# A nanobody against a gamma-butyrobetaine hydroxylase-like N-terminal domain

The surface covered by this nanobody comprised the target's N-terminal tail and first strand, a strand-loop-strand segment from mid-chain, and a tryptophan on a helix. The target was a gamma-butyrobetaine hydroxylase-like N-terminal domain-containing protein. All structures and binding outcomes here were computed, and none was measured.

Target sequence: MQTPTNINLNKVKTLLTITFDKIDYPLSAEYLRVYSPSAEVVGHGKGQEILQLNKKNVTILRIQPTGNYAVILFFSDNHDSGIYSWSHLHKLALNHDKLWHKYLQRLKDAGHTYPQL

Starting nanobody: QVQLQESGGGLVQAGGSLRLSCAASGSSLSIPNVGWYRQAPGKQRELVAHSTFYGKTEYADSVKGRFTISRDNAKNTVYLQMNSLKPEDTAVYYCNALFFEDITTIKFYWGQGTQVTVSS

The two are predicted to dock like this:
Amino acid sequence: MQTPTNINLNKVKTLLTITFDKIDYPLSAEYLRVYSPSAEVVGHGKGQEILQLNKKNVTILRIQPTGNYAVILFFSDNHDSGIYSWSHLHKLALNHDKLWHKYLQRLKDAGHTYPQL
Amino acid sequence: QVQLQESGGGLVQAGGSLRLSCAASGSSLSIPNVGWYRQAPGKQRELVAHSTFYGKTEYADSVKGRFTISRDNAKNTVYLQMNSLKPEDTAVYYCNALFFEDITTIKFYWGQGTQVTVSS
């Protein structure tokens, strides 16, 4: 398991940059919010993930370490129940493009359009 | 700029004991979140024990009951007491701490490691 060497939140609180093995991975607050590991997002069983809507403007208000292995992210929409382990963050960083496109496809399949035109 | 220095490693017979120390310098703050990790040859680094700023401790199943993490905040030092050592405990042991640089930045610090070798 790799641990990060740095976590930095930008001034406007929209971008969390996490550093693994000297590589910086910029992760948006929206991306982290829609892939929160909390039960409100992952649901109550396999295949029960709950599609997160209207998170484009979410920011990260603060970051709280939990143990030596994770952080809690406090989001501007009052979501604070997700514990982001280093392994979860690493997975999100390495798979960003795949997971982001999967989220956009889930929105489209549910009849929502990502606000872009 | 925080520096962590491990000490107390060495060669010990199976069933023996060692106490590792991790001394922090370069900060007036107590070490809030500390982990002891180990890495055996050809294996990935694994968490062995950690201590939170509330004093809660947790241990890997493989060391539970044999290892104890403790701290001396006056000396800015964290200890790992290792009892009933087994050859499987042979590894380089590292301490890790995380510190807030400010409310938006968390820095992670690692010691250089100390070798523990347990002979059968």

Numbering runs sequentially along each chain and follows no antibody scheme. Every mutation was in the binder, and each variant was built on and compared with the template, the best design so far. The first template was the starting nanobody, which could not be placed reliably on the target.

## CDR3 and CDR1

The binder was first altered by N96D in CDR3, and its predicted grip was loosened. The mutation exchanged an amide for a carboxylate, but neither design had a dependable pose, so no contact could account for the difference.

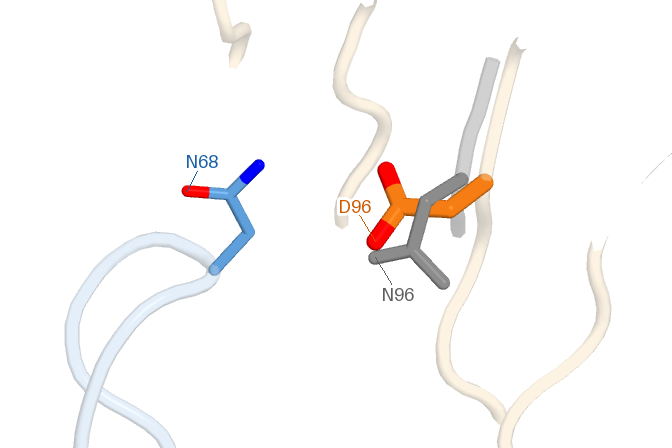
N96D near target N68, with the old side chain in gray, the new one in orange and target residues in blue. The close-ups each come from a single predicted structure, whose polar contacts are dashed; the discussion ignores those that don't recur across predictions.

The expected effect of I106V on affinity was detrimental. Valine shortened this CDR3 side chain by one carbon. The binder's position remained uncertain, leaving no structural explanation.

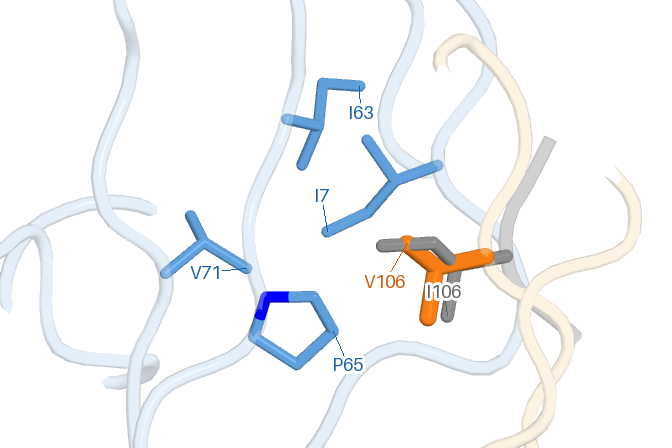
I106V with target I7, I63, P65 and V71.

Together, I103V, I106V and F108I were expected to weaken the complex. All three reduced hydrophobic bulk in CDR3, and again no trustworthy interface emerged. The starting design remained the template.

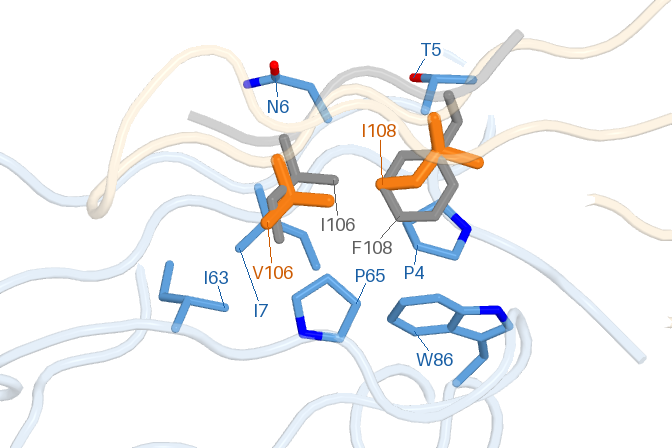
F108I and I106V with target P4, T5, I7, I63, P65 and W86.

The combination of I31K, I103V and F108I greatly boosted predicted binding and became the template. The binder now had a defined pose, in which I108 lay against target P4, T5 and W86 and hydrogen-bonded to T5 through the backbone. Binder T104 and I106 made main-chain bonds to target L9 and I7, so CDR3 ran along the first strand much as in a β-sheet.

Neither V103 nor K31, in CDR1, touched the target consistently. That made F108I a tempting explanation, but the previous variant had carried it too. This one differed from it in adding K31 and retaining I106, and no single mutation could take the credit.

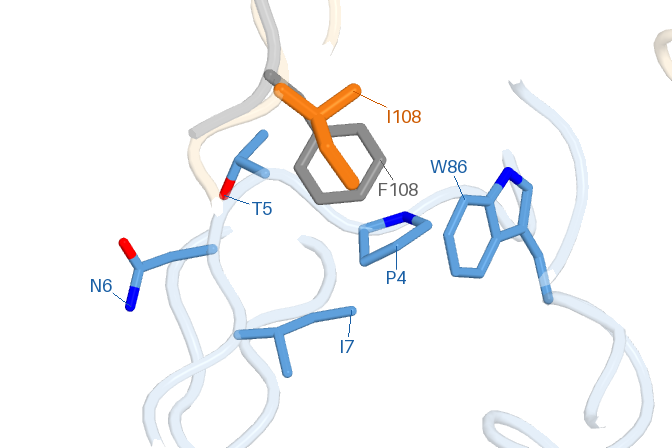
F108I with target P4, T5, N6, I7 and W86.

## Along the target's first strand

Modelling suggested that V34L, T105N and I108L together had little effect on recognition, and the template was retained. L108 reproduced the contacts of isoleucine, and N105 hydrogen-bonded to target N8 as threonine had. Binder V34 had made a backbone hydrogen bond to target N68, whereas L34 only grazed it. Meanwhile binder F100 reached target I63, and V103 gained contact with target R62 and a main-chain bond to I63. Gains and losses may have cancelled.

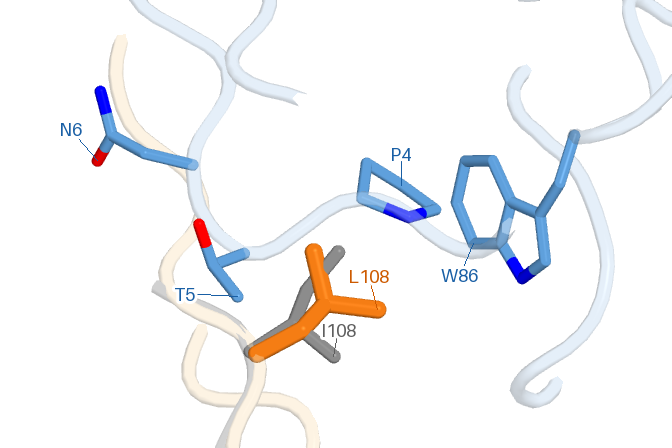
I108L with target P4, T5, N6 and W86.

With T104P, I106L and I108S, the modelled grip was loosened severely, and the pose was no longer reliable. Proline lacked the amide hydrogen with which position 104 might bond to target L9. Leucine changed the shape of the side chain that had met target I63, and serine offered little to target P4 and W86. Any of these could have contributed.

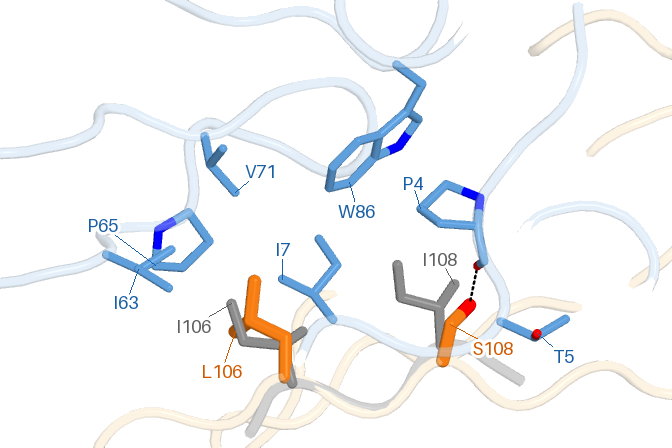
I106L and I108S with target P4, T5, I7, I63, P65 and W86.

The predicted effect of I106D alone was strongly detrimental, and the binder again lost its defined position. Isoleucine had rested against target I63 while its backbone paired with target I7. Aspartate presumably paid a high price for bringing a charge into these hydrophobic surroundings.

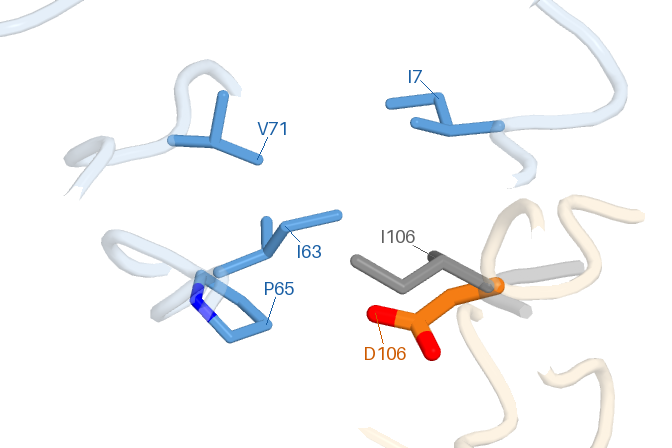
I106D, laid onto the earlier design's pose, with target I7, I63, P65 and V71.

T104A, K107R and I108S were expected to weaken the complex greatly, and no credible pose survived. In the template, T104 had lain against target L9, K107 had touched and hydrogen-bonded to target N6, and I108 had covered target P4 and W86. Both variants containing I108S had now fared badly, which cast suspicion on serine without isolating it.

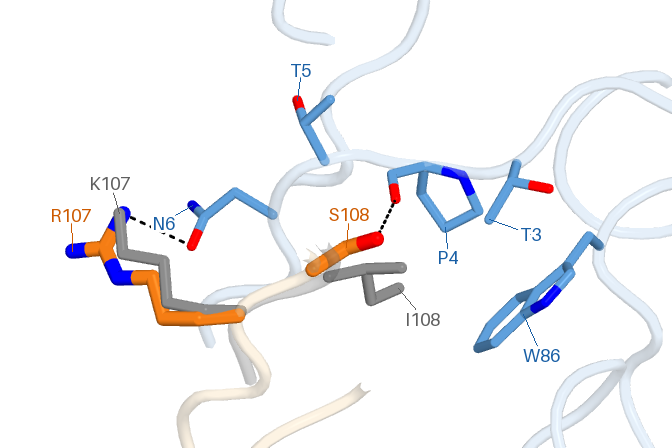
I108S and K107R with target T3, P4, T5, N6 and W86.

## Around target P65 and N68

In the current template, N96D boosted predicted binding, and it was carried forward. Aspartate touched and hydrogen-bonded to target N68 just as asparagine had, but binder Y37 now reached target T3, and binder I106 reached target P65. A carboxylate may have been the better acceptor for the N68 amide, seating the binder more closely. The same mutation had been unfavorable in the starting design, so its value apparently depended on an interface already being in place.

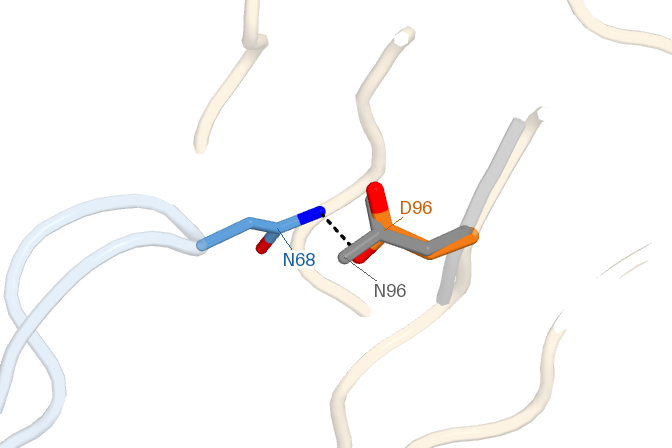
N96D with target N68.

Modelling suggested that N33S, F100Y and T105I together badly hindered recognition. In CDR1, S33 bonded to target N68, giving up asparagine's contact and hydrogen bond with target G67. Y100 stayed against target P65 and added a bond to the target I63 backbone. I105, having no hydroxyl, lost the bond to target N8 and merely brushed the strand.

Binder Y37, H50 and L98 also lost their packing against target T3, Y69 and W86, respectively. The new hydrogen bonds evidently did not compensate, though the blame could not be divided among the mutations.

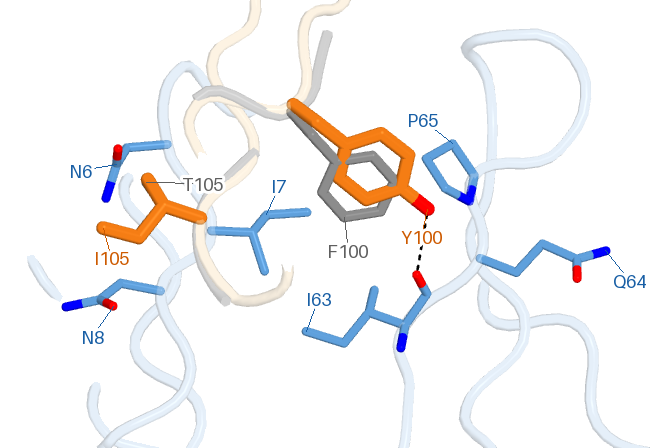
F100Y and T105I with target N6, I7, N8, I63, Q64 and P65.

The binder was next altered by F100A, which tightened its predicted grip and gave the new template. Alanine still touched target P65, so the ring was dispensable for that contact. Removing it may have eased crowding, but the contacts themselves did not explain the gain.

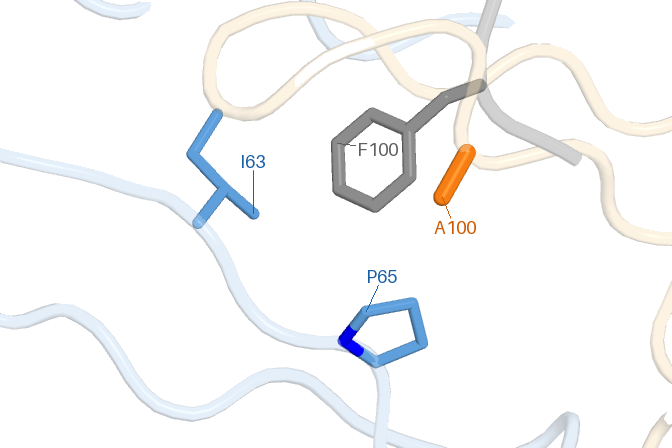
F100A with target I63 and P65.

The expected effect of the reversion D96N was highly detrimental. Asparagine kept a hydrogen bond to target N68 but no longer nestled against it, and binder N33 lost its backbone bond to the same residue. This supported the idea that aspartate helped organize the contacts around that loop.

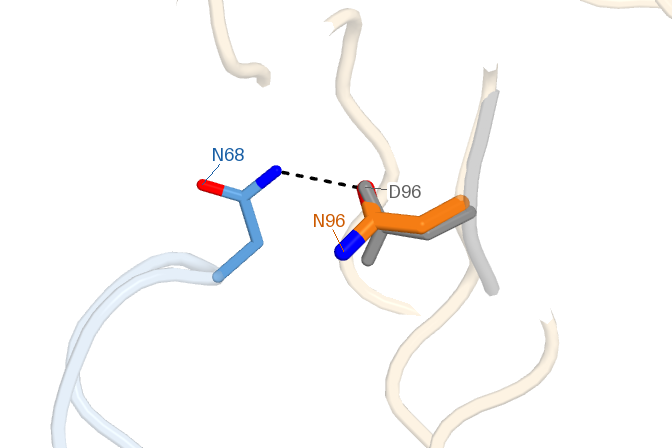
D96N with target N68.

## CDR3 against both target segments

V103T was expected to leave the complex essentially unchanged, and valine was kept. By this stage V103 lay against target R62 and made a main-chain bond to target I63. Threonine did both, suggesting that a similarly branched side chain could serve whether polar or not.

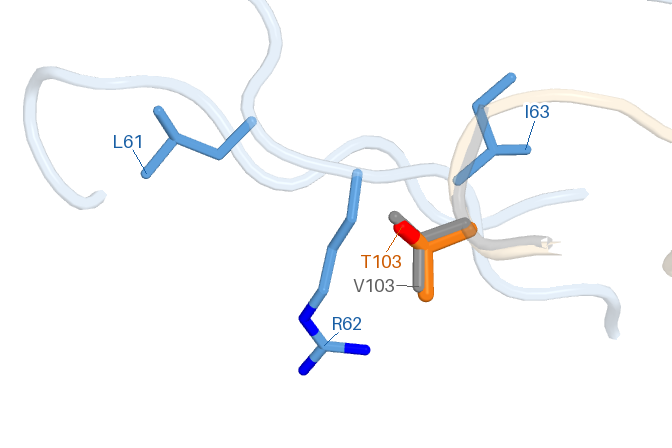
V103T with target L61, R62 and I63.

D96E sharply reduced predicted binding. Glutamate still touched and hydrogen-bonded to target N68, but binder Y37 lost contact with target T3. Charge alone was therefore insufficient, and the extra methylene may have displaced the neighboring framework.

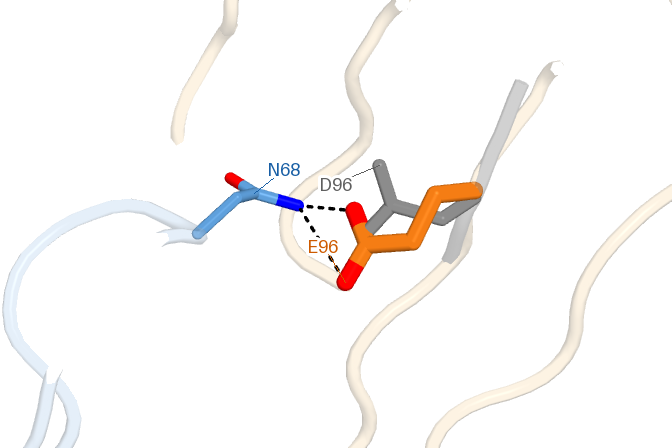
D96E with target N68.

Modelling suggested that A100S did not appreciably affect recognition, so alanine stayed. Serine met target P65 as alanine had, consistent with small size mattering more here than polarity.

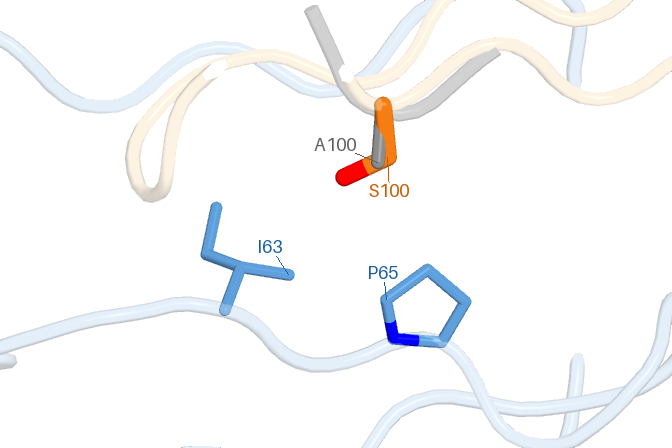
A100S with target I63 and P65.

Altered by I108P, the binder had a far looser predicted grip and could no longer be placed with confidence. Isoleucine had combined a main-chain bond to target T5 with side-chain contact to target P4 and W86. Proline, unable to donate a backbone hydrogen bond, probably disrupted both the strand pairing and the fit.

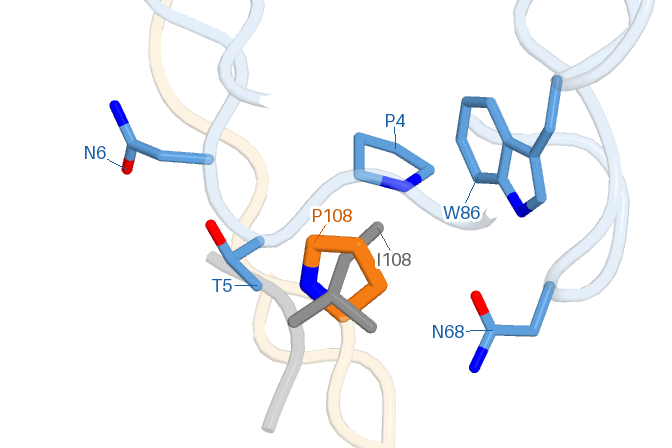
I108P with target P4, T5, N6, N68 and W86.

## The whole interface

The best design overall carried I31K, N96D, F100A, I103V and F108I. It had a confidently modelled interface and was predicted to bind far better than the starting nanobody.

Final nanobody: QVQLQESGGGLVQAGGSLRLSCAASGSSLSKPNVGWYRQAPGKQRELVAHSTFYGKTEYADSVKGRFTISRDNAKNTVYLQMNSLKPEDTAVYYCDALFAEDVTTIKIYWGQGTQVTVSS

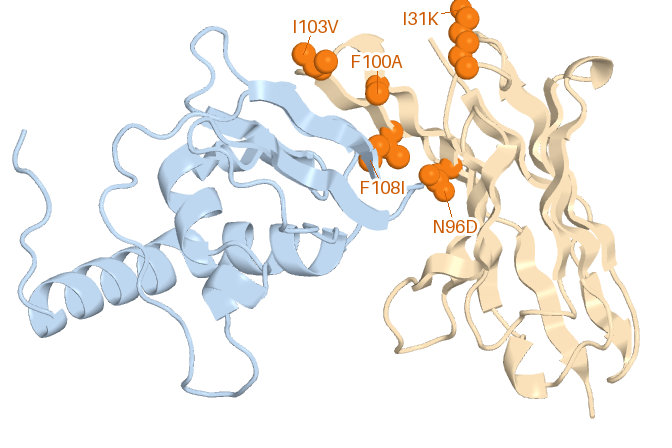
The final complex, with the target in pale blue, the binder in pale orange and side chains that differ from the start as orange spheres.

The predictions favored a CDR3 that paired with the target's first strand, binder 104, 106 and 108 bonding to target L9, I7 and T5. They favored isoleucine at 106, against target I63 and P65, and an aliphatic side chain at 108, against target P4 and W86. Leucine at 108 and asparagine at 105, which preserved the bond to target N8, appeared tolerable, though only tested in combination.

On the mid-chain segment, the preference was for aspartate at binder 96 facing target N68, alanine or serine at 100 beside target P65, and valine or threonine at 103 beside target R62. Binder N33, Y37, L47, H50, L98 and W110 completed the interface, though only N33 among them was ever varied.

Once the pose was established, the predictions argued against aspartate at 106, proline at 108, asparagine or glutamate at 96 and, less strongly, phenylalanine at 100. Serine at 108 and proline or alanine at 104 were also suspect, but were never tested alone.